Q: The target is the GrdX protein from Eubacteriales: MEMYLLVTNNRLCFEKYRDRVRVDYLEDGSYLDVLVRARDYVQKGSRIETHPMAGSIKPNQTPFRSVLLSDRKMDGDEVIENELMIEDAVLMTKKFLSDRPVRKWDESIVNDFRQVDLELISGAIDRVV

The starting minibinder is: SNMTKKERKRARKRHRKIIGALRRIIYKVENDESGGLADEERKEIAKEFKILLAETIAALKAV

Computed backbone of the complex, before any changes:
Amino acid sequence: MEMYLLVTNNRLCFEKYRDRVRVDYLEDGSYLDVLVRARDYVQKGSRIETHPMAGSIKPNQTPFRSVLLSDRKMDGDEVIENELMIEDAVLMTKKFLSDRPVRKWDESIVNDFRQVDLELISGAIDRVV
Amino acid sequence: SNMTKKERKRARKRHRKIIGALRRIIYKVENDESGGLADEERKEIAKEFKILLAETIAALKAV
């Protein structure tokens, strides 16, 4: 019996999935905060079910990120792979943010980024959950 | 493929929603509704999103 955890700063994801999976919702969290929180779970043994930087939109453009995790068992190689994956995502995000700050968008564009993030994670959840 | 008709319908719907959102972002960026971007920066950002839009349209066709 697998348990899934969605780590997200996106209110649309929280609202859609709160009754279907466990959600760790970072209401005022940044894109980076989501990845750091996901890293904490991975360090405690969680498996990454979605690539933490999935999609083509850069971390200094979109304010939103969602990561799906689980308690599905991992072998030693998979543990290392998951730890390296989330560490690389955190480091790359810091690099993008050091190059340029998060772009300030008007709210209508911010809402469109919320929708993109929702649809990306929805596809991943449909495949595994 | 290994997808059911229902799964394909949901995937197509998700892709159409992403396409719609990207088109709105591109329109707003190109028409200076995006909060004070310089002309060259505006063009570069729109170009990046147009590439992603084209990729998403291709993914929709492959579903």

A: All structures and outcomes here are computed predictions, untested by experiment.

Q: Does F49L weaken binding?

A: No, it is predicted to strengthen it. On the binder's second helix, Phe49 rests against target Ile57, Gln61 and Phe113, while leucine only grazes the last two. Binder Leu22 now reaches target Val116, so the smaller side chain may let the helices settle differently. This mutant becomes the working design.

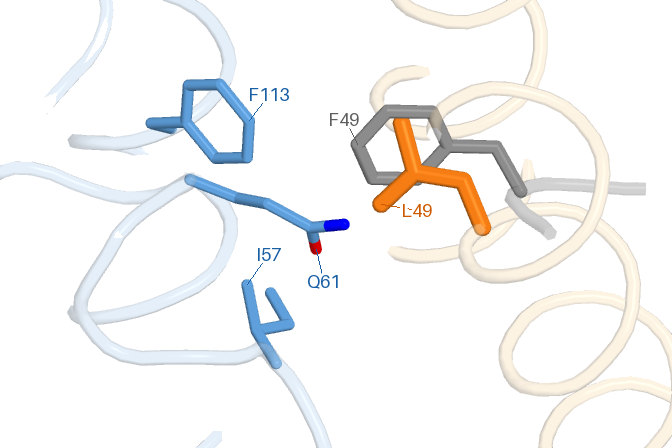
F49L beside target Ile57, Gln61 and Phe113, with the old side chain gray, the new one orange and target residues blue. Throughout, dashed lines are the polar contacts of just the one model drawn; the discussion ignores those that don't recur across predictions.

Q: Any binding penalty from K17F+I45V+E55K?

A: Yes, a large predicted penalty. Phe17 still lies against target Glu119 but cannot form lysine's salt bridge. Val45 only brushes target Trp105, and Lys55 loses the hydrogen bond to target Ser56. Any of these could contribute, and none is kept.

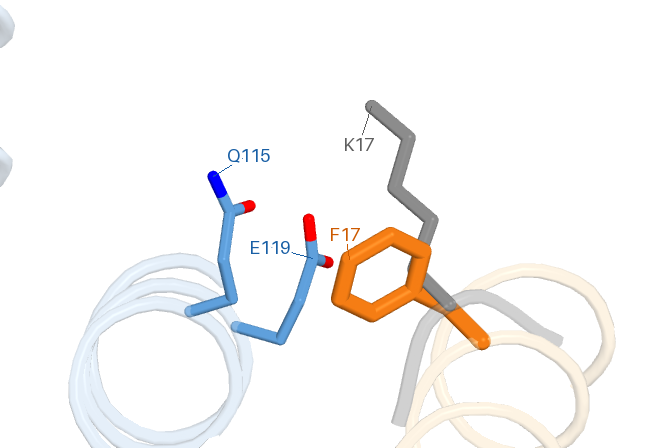
K17F with target Gln115 and Glu119.

Q: What would you anticipate for binding with R14N+G35Q+I45Y?

A: A predicted improvement, and all three carry forward. Asn14 trades a salt bridge with target Asp126 for a hydrogen bond to Ser122. In the binder's loop, Gln35 adds contacts with target Asp106 and Ile109. The larger Tyr45 extends beyond target Trp105 to Arg100 and Arg103.

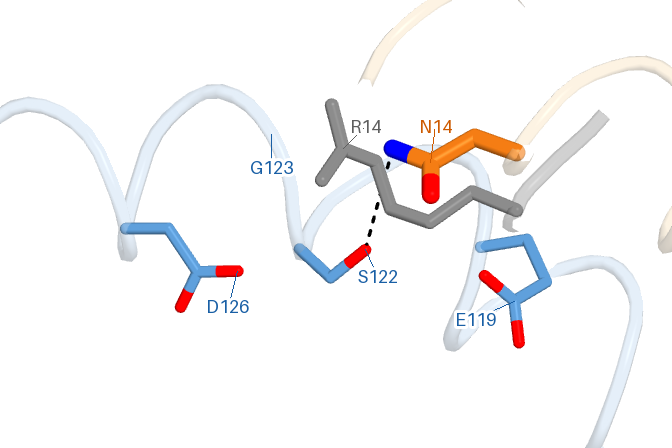
R14N with target Glu119, Ser122, Gly123 and Asp126.

Q: With I25A+V29L+Y45L+E55Q, would the complex be more or less stable?

A: Much less stable, as modelled. Shrinking binder Ile25 to alanine gives up target Ile109 and Phe113, probably leaving a hydrophobic patch poorly covered. Leu45 loses target Arg100, and Gln55 the hydrogen bond to target Ser56. Leu29 gains target Ile109, but the mutant is dropped.

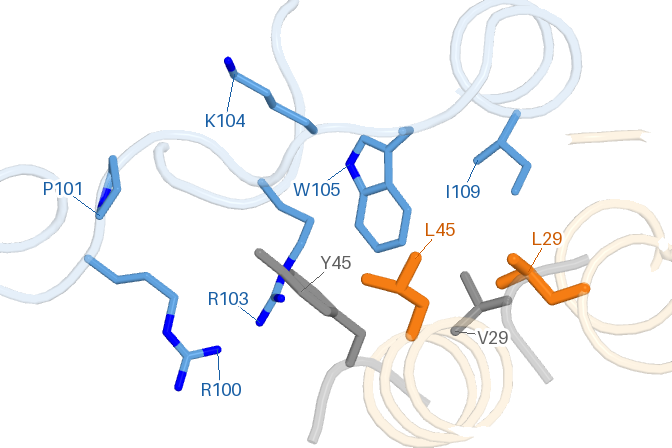
Y45L+V29L with target Arg100, Arg103, Trp105 and Ile109.

Q: Tighter or looser binding after I18H+I25F+K28I+L52F?

A: Far looser, by prediction. The binder moves to another surface, where Phe25 meets target Leu84 and Leu91, and His18 and Phe52 meet target Glu83. Ile28 has no lasting partner. The original site may fit these replacements poorly, though their effects cannot be separated.

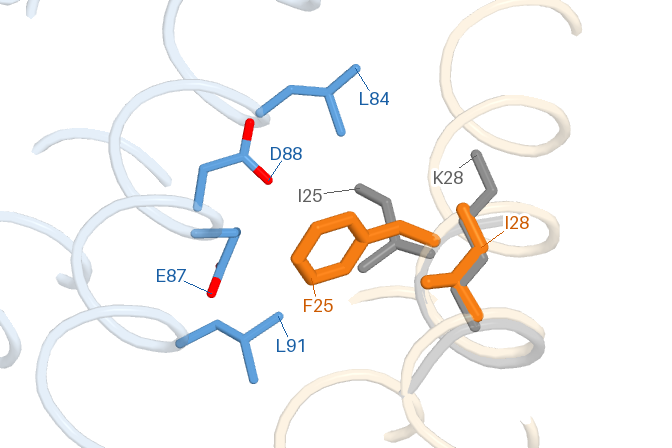
I25F+K28I near target Leu84, Glu87, Asp88 and Leu91, with the old binder overlaid on the new pose.

Q: Tell me if R10F+K28I+E41R+E55D compromises binding.

A: Yes, predicted binding suffers badly, and the pose changes. The replacements at binder positions 10, 28 and 41 remove salt bridges to target Asp126, Asp112 and Arg103, respectively, while Asp55 loses target Ser56. Lost charge pairing is a plausible cause.

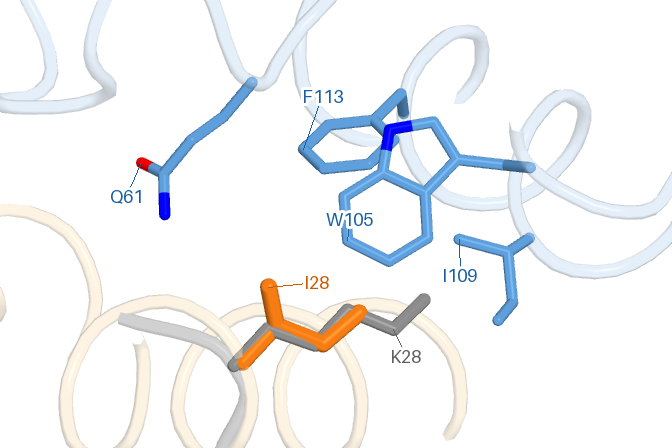
K28I near target Trp105, Ile109 and Phe113, with the old binder overlaid on the new pose.

Q: Does E48S weaken binding?

A: Yes, in the prediction it does. Binder Ser48 hydrogen-bonds to target Ser56 and Gln61 but gives up glutamate's salt bridge to Arg100. The binder's first helix also loses some packing against target Val116 and Ile109. The working design keeps Glu48.

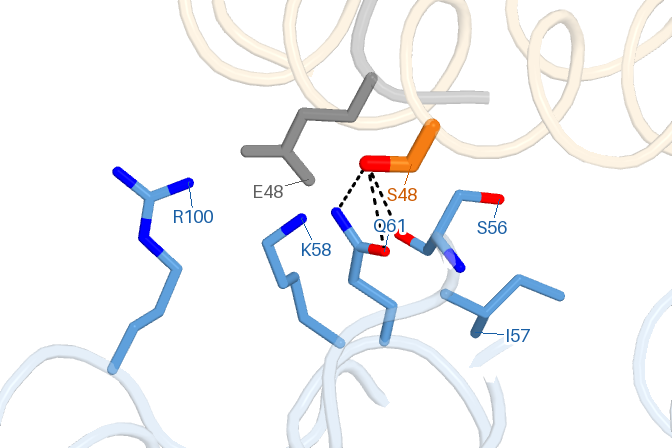
E48S with target Ser56, Gln61 and Arg100.

Q: Any binding penalty from R10Y+L37Y+E48D+L49V?

A: Yes, a heavy one is computed. Tyr10 replaces the salt bridge to target Asp126 with a hydrogen bond, and Asp48 pairs with target Lys58 instead of Arg100. Tyr37 loses target Trp105, and Val49 falls short of target Phe113, so thinner hydrophobic packing may contribute.

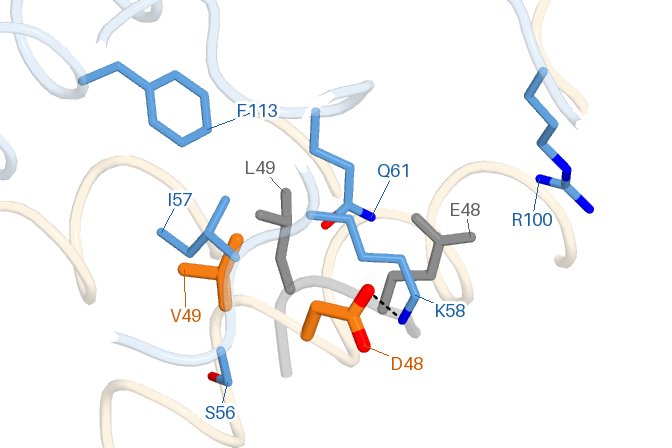
E48D+L49V with target Lys58, Gln61, Arg100 and Phe113.

Q: What outcome would you anticipate from N14R?

A: A decline in predicted binding. Binder Arg14 regains its salt bridge to target Asp126, but elsewhere the first helix loses packing against target Arg127, Gln115 and Ser108. An attractive local pairing may come at the expense of the whole helix's fit. Asn14 stays.

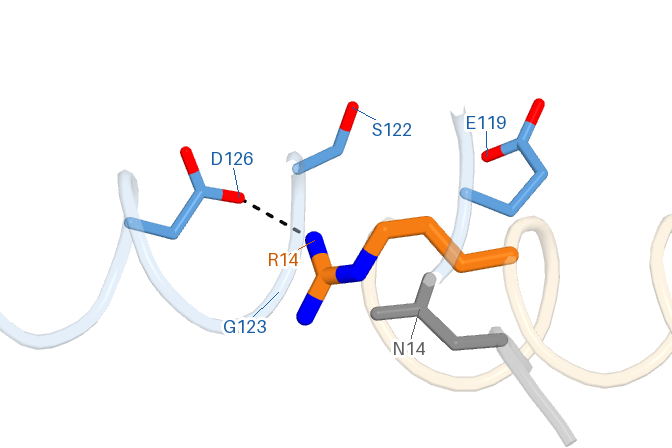
N14R with target Glu119, Ser122, Gly123 and Asp126.

Q: Would N14Q+Q35L+A38S+Y45V make the complex more or less stable?

A: About equally stable, as modelled. Gln14 hydrogen-bonds to target Asp126, Leu35 keeps only target Ile109, and Ser38, like alanine, has no steady partner. Val45 loses target Arg100 and Arg103 but holds Trp105 and adds Gln61. Gains and losses may cancel, and the working design stands.

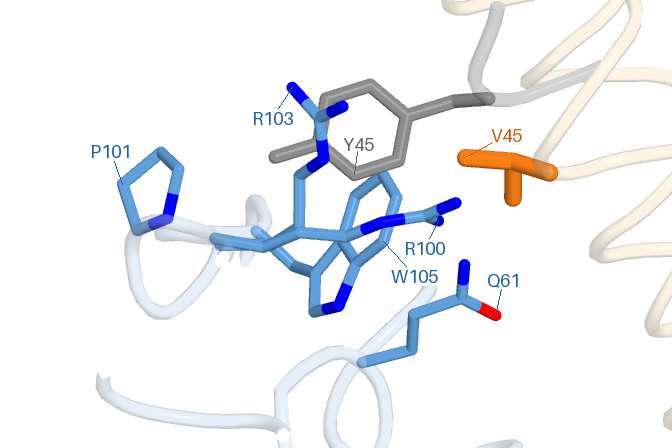
Y45V with target Gln61, Arg100, Arg103 and Trp105.

Q: Tighter or looser after Y45I?

A: Looser, the prediction says. Isoleucine keeps target Trp105 but loses Arg100 and Arg103. Tyrosine's broad ring seems to suit those arginines in this setting and is retained, although the previous mutant tolerates valine alongside other replacements.

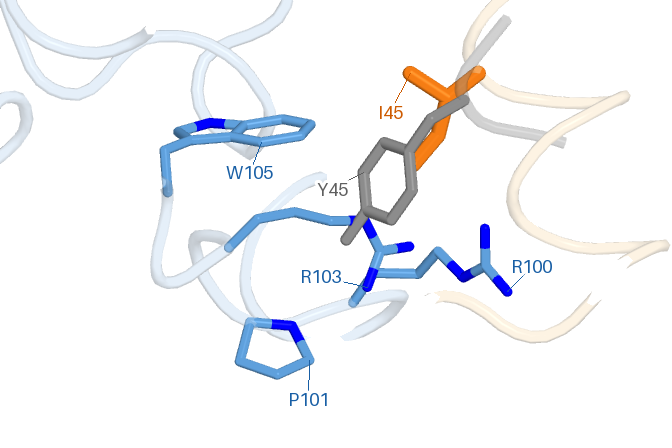
Y45I with target Arg100, Arg103 and Trp105.

Q: Tell me if E7D+I25W+S34M+Y45M compromises binding.

A: Yes, predicted binding is severely compromised. The binder cannot be placed reliably, so no new contacts explain the result. Tryptophan may be too bulky where binder Ile25 meets target Ile109 and Phe113, but that is conjecture.

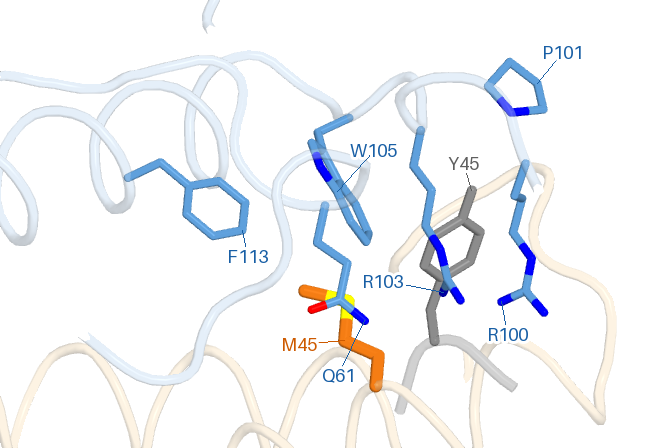
Y45M with target Arg100, Arg103 and Trp105.

Q: Does N14R+Q35L+E48S+I51D weaken binding?

A: No, it strengthens predicted binding, and this becomes the working design. Arg14 again pairs with target Asp126. Leu35 keeps target Ile109 and the backbone hydrogen bond to Arg103, while Asp51 merely skims target Ser56. Ser48 leaves target Arg100 for Ser56, Ile57 and Gln61, and binder Glu41 takes up that arginine, perhaps compensating. N14R and E48S each hurt alone, so their effects appear to depend on the accompanying replacements.

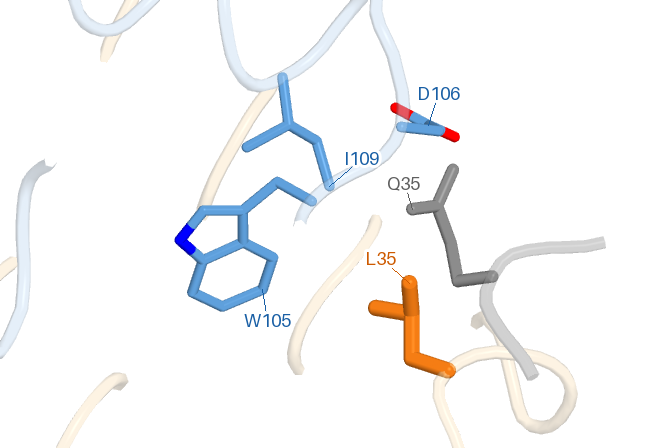
Q35L with target Trp105, Asp106 and Ile109.

Q: Any binding penalty from E55Y?

A: None is predicted, and no bonus either. Binder Glu55 now hardly reaches target Ser56, and tyrosine finds no lasting contact, suggesting a peripheral position. Glu55 stays.

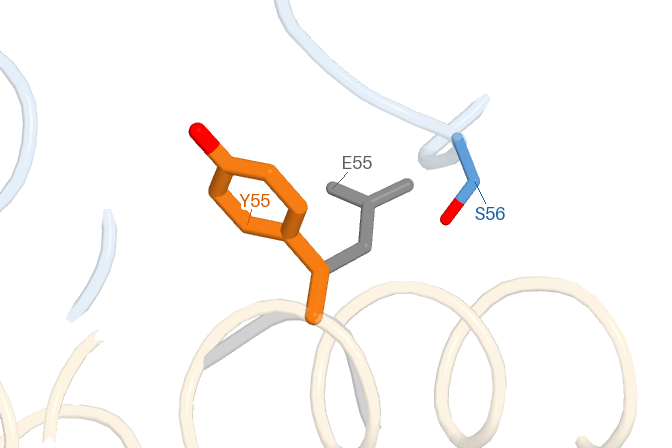
E55Y with target Ser56.

Q: What would you anticipate from R14H+I25Q+L35S+L52I?

A: A steep decline in predicted binding, with no trustworthy pose to explain it. Binder Ile25 and Leu35 both cover target Ile109, so making them polar could be costly, as could removing Arg14's salt bridge to target Asp126.

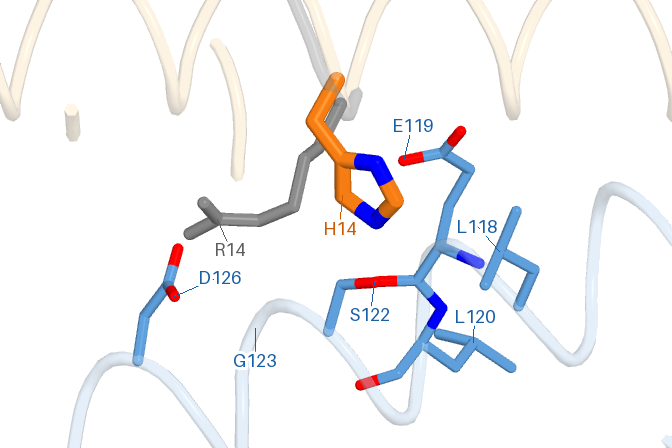
R14H near target Glu119, Ser122 and Asp126, with the mutant overlaid on the working design's pose.

Q: More or less stable with R14T+K28E+E44Y+L49Y?

A: Less stable, as computed. Thr14 loses the salt bridge to target Asp126. Glu28 loses lysine's links to target Asp106 and Ser108, bringing negative charge to an acidic region. Tyr44 and Tyr49 add hydrogen bonds around target Asn60 and Gln61, apparently without making up the difference.

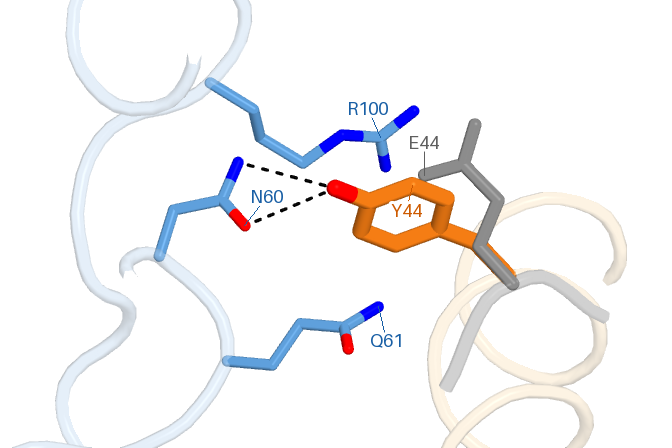
E44Y with target Asn60, Gln61 and Arg100.

Q: Tighter or looser after I18S+A21N+I25Y+L35Y?

A: Much looser, by prediction. Ser18 loses target Leu120, and Asn21 loses target Asp112. Tyr25 leaves target Ile109 and Phe113 and reaches Val116, although Tyr35 still covers target Ile109. Disrupted hydrophobic packing along the binder's first helix is a likely contributor.

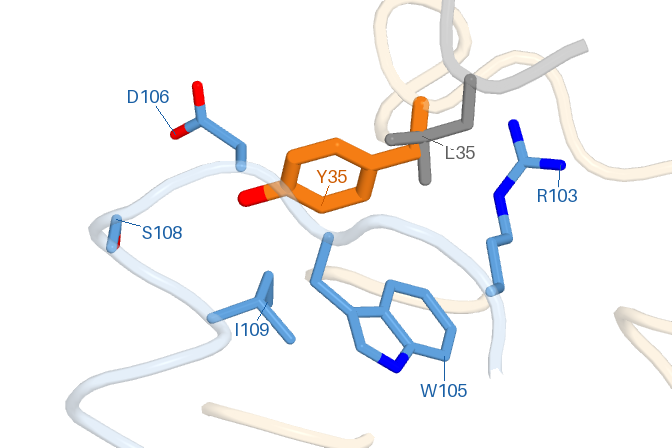
L35Y with target Arg103, Asp106 and Ile109.

Q: Which design comes out best overall?

A: The one from N14R+Q35L+E48S+I51D, predicted to bind far better than the start. Its net replacements are G35L+I45Y+E48S+F49L+I51D, giving: SNMTKKERKRARKRHRKIIGALRRIIYKVENDESLGLADEERKEYAKSLKDLLAETIAALKAV

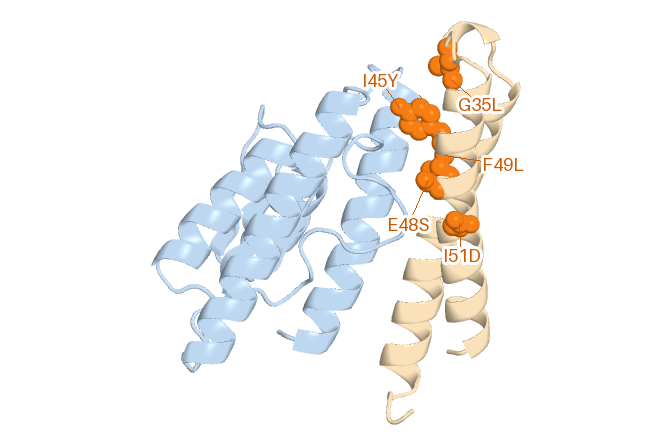
The final complex, with the target pale blue, the binder pale orange and side chains that differ from the start as orange spheres.

Q: What does this target want from a binder?

A: The predictions favor an aliphatic center: binder Ile18, Leu22, Ile25, Leu35, Leu49 and Leu52 covering target Ile57, Ile109, Phe113, Val116 and Leu120. Single replacements support leucine over phenylalanine at binder position 49, and tyrosine over isoleucine at 45, beside target Trp105.

Around that center, they favor complementary charges. Binder Arg10, Arg14, Lys17, Arg24 and Lys28 face target Asp126, Glu119, Asp112 and Asp106, while binder Glu41 and Glu44 meet the patch formed by target Arg100 and Arg103. Binder Arg14 and the small, polar Ser48 are favored only in combination with other replacements.

The predictions argue against stripping several salt bridges at once, or replacing binder Ile25 or Lys28. Every mutant that alters either residue fares worse, though each carries other replacements too.